# Tuning a minibinder, side chain by side chain

The target is a T9SS type A sorting domain-containing protein from *Flavobacterium psychrophilum*.

Target sequence: TISGGLLSNHSFAIESALKIYPNPVSEILNIALQEGLQLEKVNFYNTLGQLIKTTNHSEINVSSFAKGNYFVEVMTNQGKATKTIIIQ

Starting binder sequence: SELMRLIEEAVRMAAELVPKASPTDRENILRMVYMTIAQAKSVPPSEEETLEATIRAIIKNFERIREKIENQ

Modelled complex:
Amino acid sequence: TISGGLLSNHSFAIESALKIYPNPVSEILNIALQEGLQLEKVNFYNTLGQLIKTTNHSEINVSSFAKGNYFVEVMTNQGKATKTIIIQ
Amino acid sequence: SELMRLIEEAVRMAAELVPKASPTDRENILRMVYMTIAQAKSVPPSEEETLEATIRAIIKNFERIREKIENQ
């Protein structure tokens, strides 16, 4: 009954309201949010589950990151979303 | 689907490993499962290949954890 909760409403909407590019990325990753969303925090996790970087910037230099797959956790004023990227 | 197969495999391995793993490995396994599920709930078709590749990397890391446990 919490079915109208964050997962079916805000979480889904935020993930569709968020673009992360380019993918694959080598130097600068960009995070674009639709109007009405404010970026609060971005966390990068590698596939071992380790937190690699935290930032509040929407343009992020990833050139020093080890190549591979990452989860990007984006926290906004209206909820959070997760995306995957390839750094190469 | 390949995505669902990979998710099921990752979850199954996590269930096997979590009770046996070190506290740090346990935390990392659970985080990876959580992030996999969170992304999968809304992944658009254009992003499925990236998620699948990411899950394959996670499974490979889970295999390394299993080997570490078995070699104790």
């Amino acid at each position: 009954t919490i079915s109208g909760g964050l997962l079916s409403n805000h979480s889904f909407a935020i993930e569709s309201a968020l673009k992360i590019y380019p993918n694959p990325v080598s130097e600068i990753l960009n995070i674009a949010l639709q109007e009405g969303l404010q970026l609060e925090k971005v966390n990068f996790y590698n596939t071992l589950g380790q937190l690699i970087k935290t930032t509040n910037h929407s343009e992020i230099n990833v050139s020093s990151f080890a190549k591979g797959n990452y989860f990007v956790e984006v926290m906004t004023n209206q909820g959070k979303a997760t995306k995957t990227i390839i750094i190469q | 689907s390949e995505l669902m197969r990979l998710i099921e495999e990752a979850v199954r391995m996590a269930a096997e490993l979590v009770p046996k793993a070190s506290p740090t490995d346990r935390e990392n396994i659970l985080r990876m499962v959580y992030m996999t599920i969170a992304q999968a709930k809304s992944v658009p078709p254009s992003e499925e290949e990236t998620l699948e590749a990411t899950i394959r990397a996670i499974i490979k890391n889970f295999e390394r954890i299993r080997e570490k446990i078995e070699n104790q």

All structures and binding effects here are computed by a model rather than measured.

## Step 1

Problem: Determine whether binding rises after mutating the binder from M to N at position 32.

Solution: No, predicted binding falls. M32, on the binder's second helix, rests against the target's T47, G49 and F71. Asparagine trades that packing for hydrogen bonds to the backbone of T47 and G49, apparently a poor exchange. The starting sequence remains the working design.

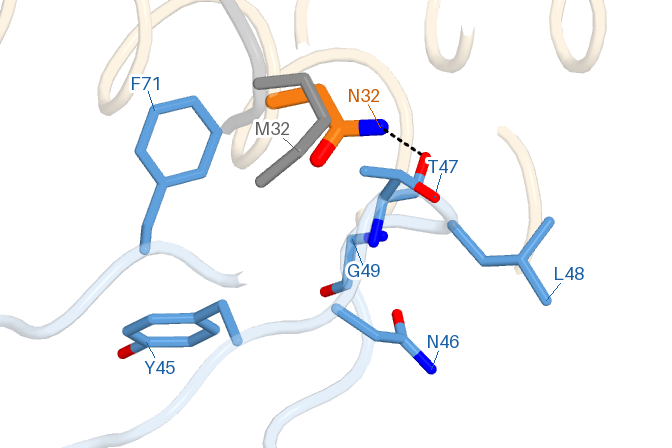
M to N at position 32, with the old side chain gray, the new one orange, and target residues including T47, G49 and F71 blue. The close-ups each come from a single predicted structure, whose polar contacts are dashed; the text goes by what most predictions agree on, which may be fewer bonds.

## Step 2

Problem: True or false: with N to E at position 28 and M to S at position 32, the binder no longer binds as well as the working design.

Solution: True, it is predicted to bind far less well. N28 originally packs against the target's L48 and G49 and hydrogen-bonds to the L48 backbone, while M32 reaches F71. The double mutant cannot be placed reliably on the target, and neither mutation can be blamed alone.

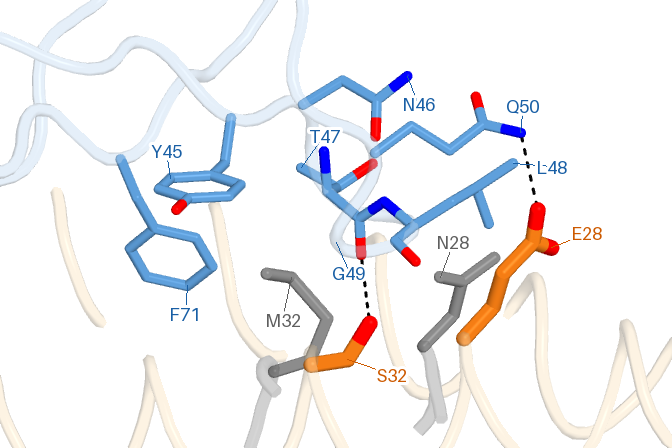
N to E at position 28 and M to S at position 32, near target L48, G49 and F71.

## Step 3

Problem: In what direction, if any, would A to D at position 57 move binding?

Solution: Upward, in the prediction. On the binder's third helix, aspartate keeps alanine's contact with target T47 and adds a hydrogen bond to target N69, which loses its bond to binder T54. A polar side chain may suit these polar neighbours better. The mutation joins the working design.

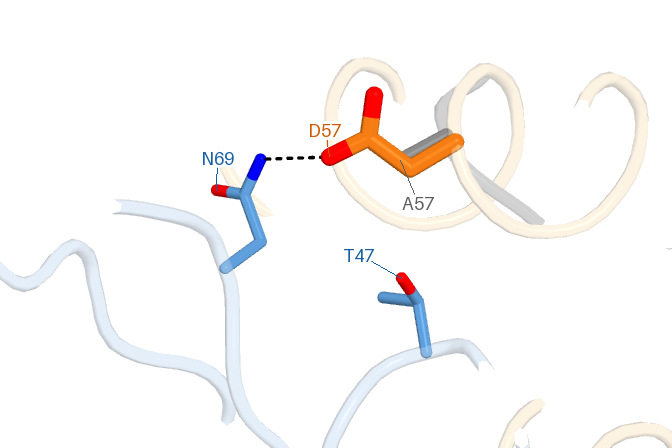
A to D at position 57, beside target T47 and N69.

## Step 4

Problem: Predict the consequence of T to W at position 54 for target engagement.

Solution: Much weaker engagement is expected. The binder's T54 nestles against the target's N69, F71 and T84. With tryptophan, no convincing bound arrangement emerges, plausibly because its large ring cannot fit where threonine sits.

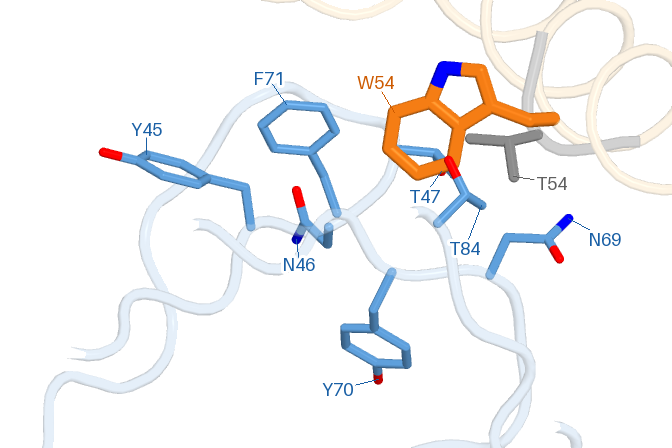
T to W at position 54, among target N69, F71 and T84.

## Step 5

Problem: Determine whether binding rises after N to Y at position 61.

Solution: No, modelled binding falls sharply. The binder's N61 hydrogen-bonds to both the backbone and side chain of target T47 and leans on L48 next door. Tyrosine leaves the binder's placement uncertain, suggesting that a bulky ring cannot replace the compact amide against this loop.

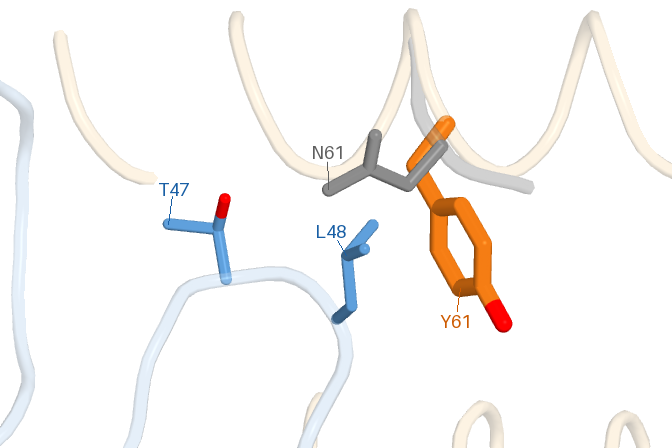
N to Y at position 61, beside target T47 and L48.

## Step 6

Problem: True or false: with R to N at position 31, binding falls short of the working design's.

Solution: True, and by a wide predicted margin. Arginine lies against target Y45 and hydrogen-bonds to the backbone of target G49. Asparagine keeps both interactions and also packs against G49, so the contacts do not explain the loss.

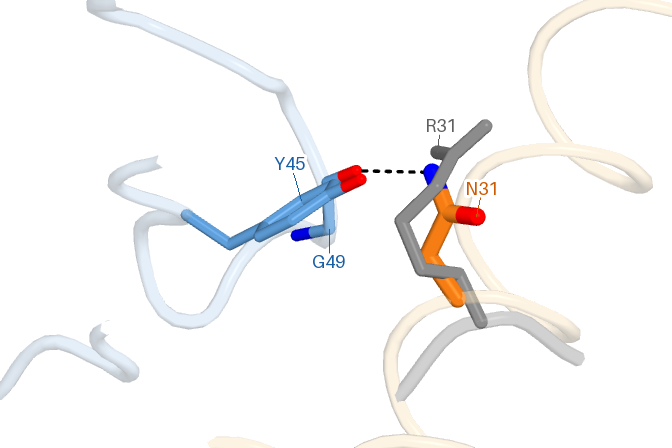
R to N at position 31, with target Y45 and G49.

## Step 7

Problem: In what direction, if any, would M to L at position 35 move binding?

Solution: Neither way; computed binding stays about level. Methionine spans the target's Y45, F71, E73 and T82, while leucine touches only Y45 and F71. Hydrophobic contact with those aromatic rings may be what matters most here. The working design keeps M35.

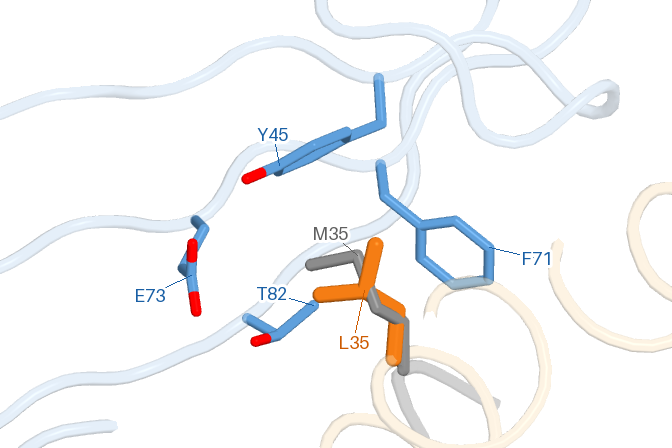
M to L at position 35, facing target Y45, F71, E73 and T82.

## Step 8

Problem: Predict the consequence of Q to S at position 39 for target engagement.

Solution: Much stronger engagement is predicted. Glutamine contacts the target's T82 and K83 and hydrogen-bonds to the K83 backbone. Serine instead sits against F71 and T82, and binder T50 gains a hydrogen bond to target N23. The smaller side chain may let the second helix settle better against the target's strands. S39 is carried forward.

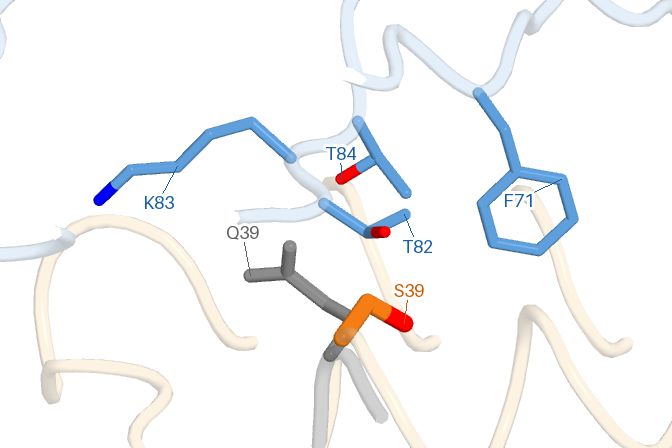
Q to S at position 39, near target F71, T82 and K83.

## Step 9

Problem: Determine whether binding rises after M to D at position 32.

Solution: No, it is predicted to fall. In the working design, M32 touches the target's T47, L48, G49 and F71. Aspartate offers only a hydrogen bond to the G49 backbone. As with asparagine, losing nonpolar packing is the likely cost.

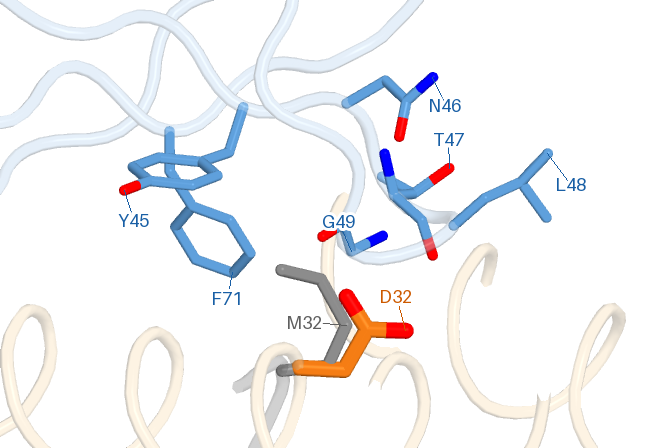
M to D at position 32, with target T47, L48, G49 and F71.

## Step 10

Problem: True or false: with R to K at position 31, the binder no longer matches the working design.

Solution: False; it is expected to bind about as well. Lysine stays against target Y45 but gives up the hydrogen bond to target G49, which therefore looks dispensable. R31 stays in place.

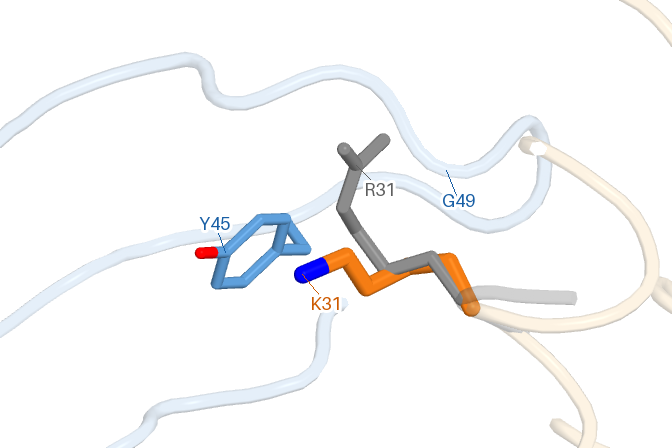
R to K at position 31, beside target Y45 and G49.

## Step 11

Problem: In what direction, if any, would Y to D at position 34 move binding?

Solution: Steeply downward, according to the model. The binder's Y34 hydrogen-bonds to target K80. Aspartate might seem a natural partner for lysine, yet this variant yields no trustworthy complex. Its side chain may simply be too short to cross the gap.

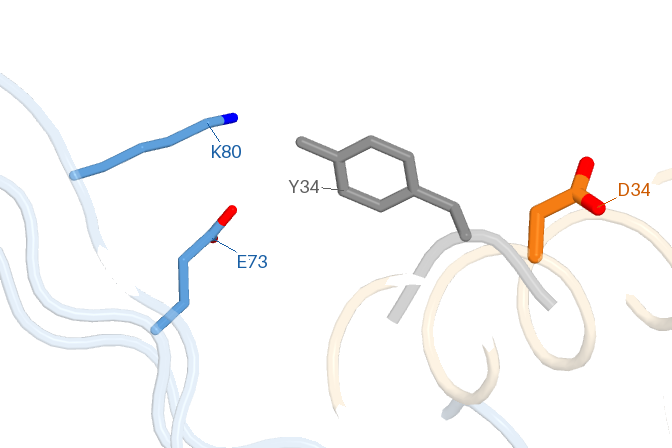
Y to D at position 34, overlaid on the earlier design's pose, with target E73 and K80.

## Step 12

Problem: Predict the consequence of M to Q at position 32 for target engagement.

Solution: Expect far weaker engagement. Glutamine preserves packing with the target's T47, L48 and G49 and bonds to the T47 backbone, but loses F71. Binder N61 also loses its hydrogen bonds to T47, and binder S42 leaves target E15. Asparagine, aspartate and glutamine all miss F71, which suggests that ring needs a hydrophobic partner here.

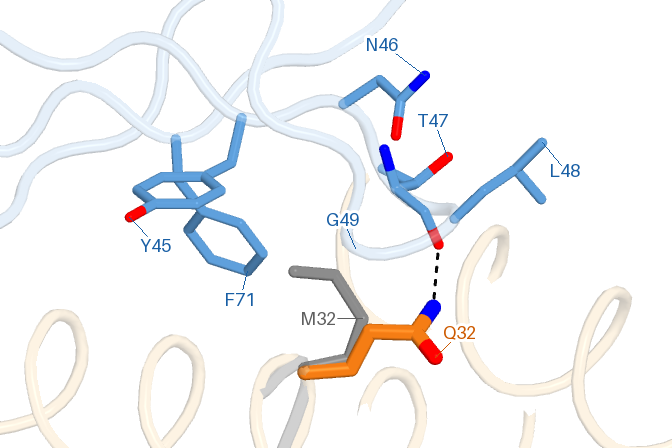
M to Q at position 32, near target T47, L48, G49 and F71.

## Step 13

Problem: Determine whether binding rises after D to Q at position 57.

Solution: No, predicted binding stays roughly flat. Glutamine still touches target T47 but drops the hydrogen bond to target N69. Binder T54 picks up that partner, perhaps compensating, while binder S42 loses contact with target E15. Aspartate's charge seems inessential, though the working design retains D57.

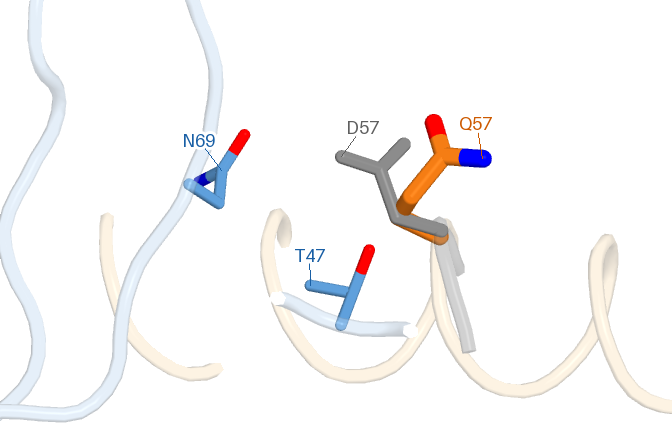
D to Q at position 57, with target T47 and N69.

## Step 14

Problem: True or false: with T to I at position 36, the binder binds less well than the working design.

Solution: False; modelled binding is about the same. Either side chain only grazes target F71, so extra hydrophobic surface probably has little to act on. Binder M35 loses contact with target E73 at no evident cost. T36 is kept.

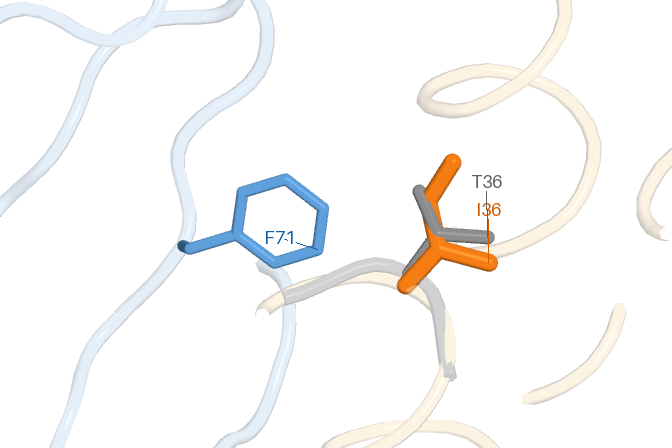
T to I at position 36, near target F71.

## Step 15

Problem: In what direction, if any, would N to T at position 28 move binding?

Solution: In no clear direction; the prediction stays put. Asparagine touches target G49, whereas threonine touches neighbouring L48. One loop contact appears as good as the other, and N28 remains.

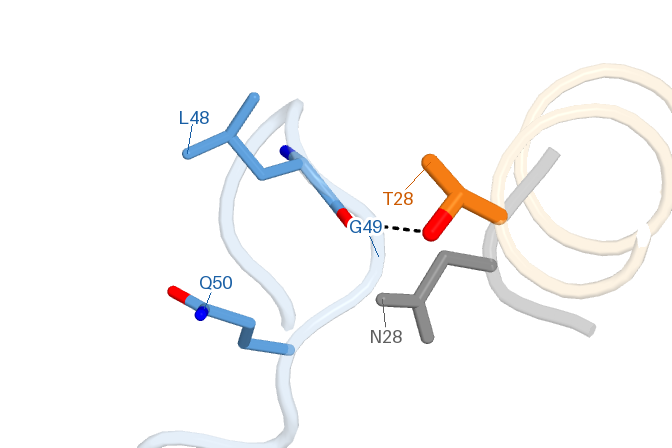
N to T at position 28, beside target L48, G49 and Q50.

## Step 16

Problem: Predict the consequence of R to H at position 31 for target engagement.

Solution: Little or no change is expected. Like lysine, histidine keeps the contact with target Y45 without bonding to G49. Binder M35 and S42 also lose touch with target E73 and E15, respectively. The position tolerates several larger side chains, and the working design keeps arginine.

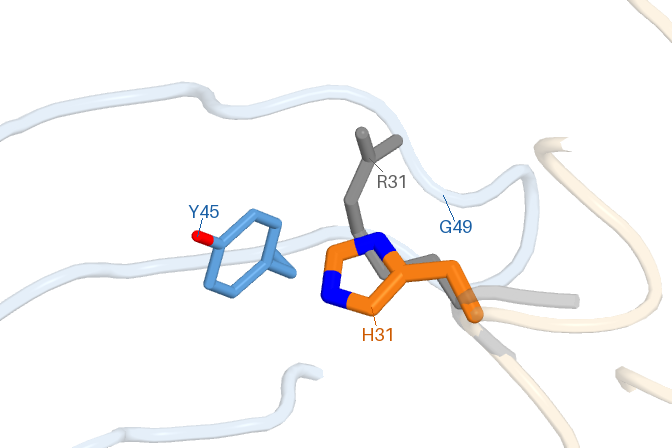
R to H at position 31, with target Y45 and G49.

## Step 17

Problem: Determine whether binding rises after M to L at position 35 together with S to R at position 42.

Solution: Yes, predicted binding rises. Leucine holds the target's Y45 and F71 but releases E73. In the binder's loop, S42 merely touches target E15, whereas R42 forms a salt bridge with it and reaches target A13. Binder K41 now meets E15 too, and the hydrogen bond to target N69 passes from binder D57 to T54.

Leucine alone is neutral in step 7, so the new charge pairing is the likelier source of the gain, although R42 is not tested alone. Both mutations enter the working design.

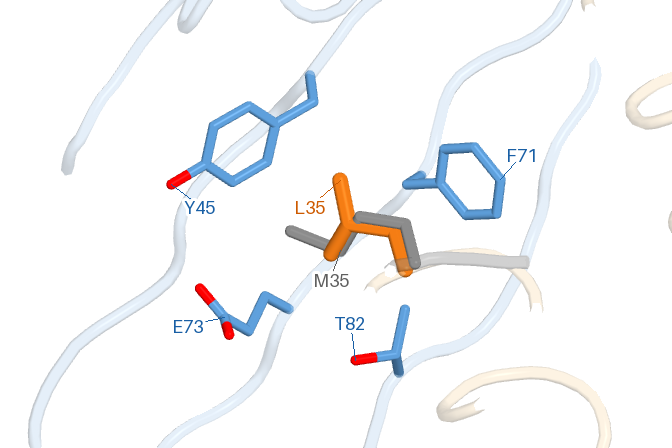
M to L at position 35, against target Y45, F71, E73 and T82.

## Step 18

Problem: True or false: with Y to D at position 34 and S to Q at position 39, the binder no longer binds as well as the working design.

Solution: True, computed binding is far weaker. D34 loses tyrosine's bond to target K80 and finds no lasting partner, while Q39 adds target K83 and T84 to serine's contacts. Among other shifts, binder L51 gains target F71, but binder K41 and R42 lose packing with target E15 and A13, respectively. Steps 8 and 11 suggest that both mutations hurt, despite glutamine's wider reach.

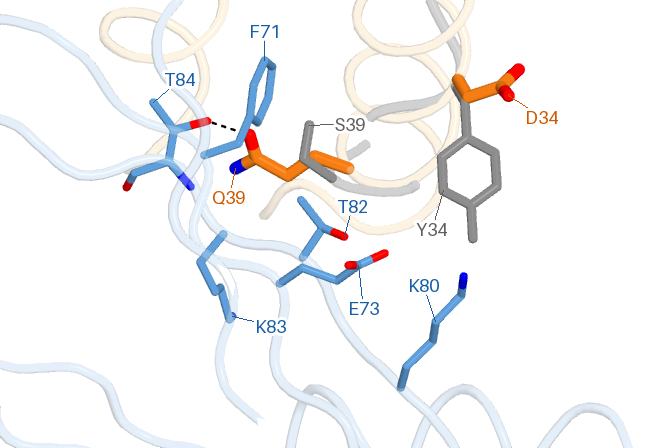
Y to D at position 34 and S to Q at position 39, near target F71, K80, T82 and K83.

## Step 19

Problem: In what direction, if any, would L to F at position 35 plus L to Y at position 51 move binding?

Solution: Far downward, in the prediction. F35 adds the target's E73 and T82 to leucine's contacts, and Y51 packs against target T84 where L51 has a backbone hydrogen bond. Binder D57 regains its bond to target N69, but binder M32, K41 and E47 lose packing with target L48, E15 and K83, respectively. The added bulk may unsettle the interface, though the mutations' effects cannot be separated. Neither is kept.

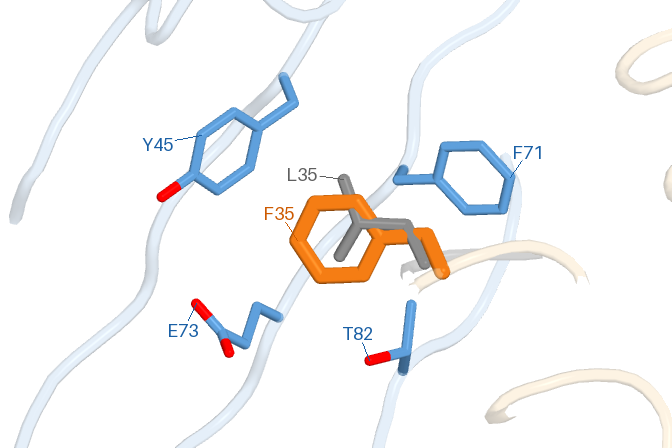
L to F at position 35, facing target Y45, F71, E73 and T82.

## What this target wants

The best design comes from step 17 and is predicted to bind far better than the start. It carries M to L at position 35, Q to S at position 39, S to R at position 42 and A to D at position 57.

Final binder sequence: SELMRLIEEAVRMAAELVPKASPTDRENILRMVYLTIASAKRVPPSEEETLEATIRDIIKNFERIREKIENQ

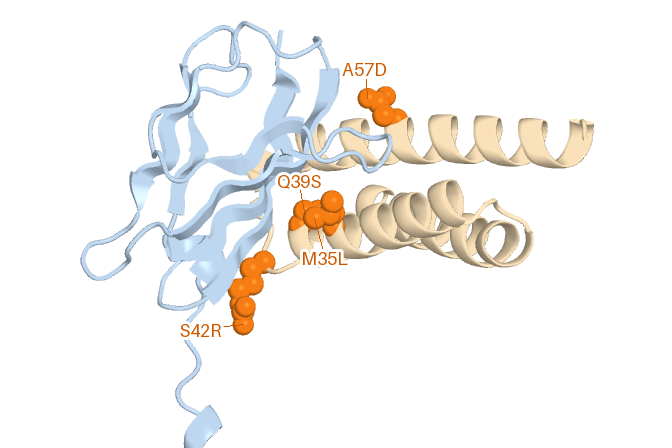
The final complex, with the target pale blue, the binder pale orange, and side chains that differ from the start as orange spheres.

The predictions favor a binder that covers the target's Y45 and F71 with hydrophobic side chains: methionine at 32 and leucine or methionine at 35, supported by I58. Nearby, they favor small residues, with serine at 39 and threonine at 54.

Around that core, they favor polar groups with the right reach: tyrosine at 34 for target K80, asparagine at 61 for target T47, aspartate or glutamine at 57, and probably arginine at 42 for target E15. Position 31 accepts arginine, lysine or histidine. Binder E47 and T50 also bond to the target in the model, but go untested.

The choices to avoid are polar replacements at 32, asparagine at 31, aspartate at 34, glutamine at 39, and large aromatics at 54, at 61, or at 35 and 51 together. On this surface, a good fit appears to count for more than an extra hydrogen bond.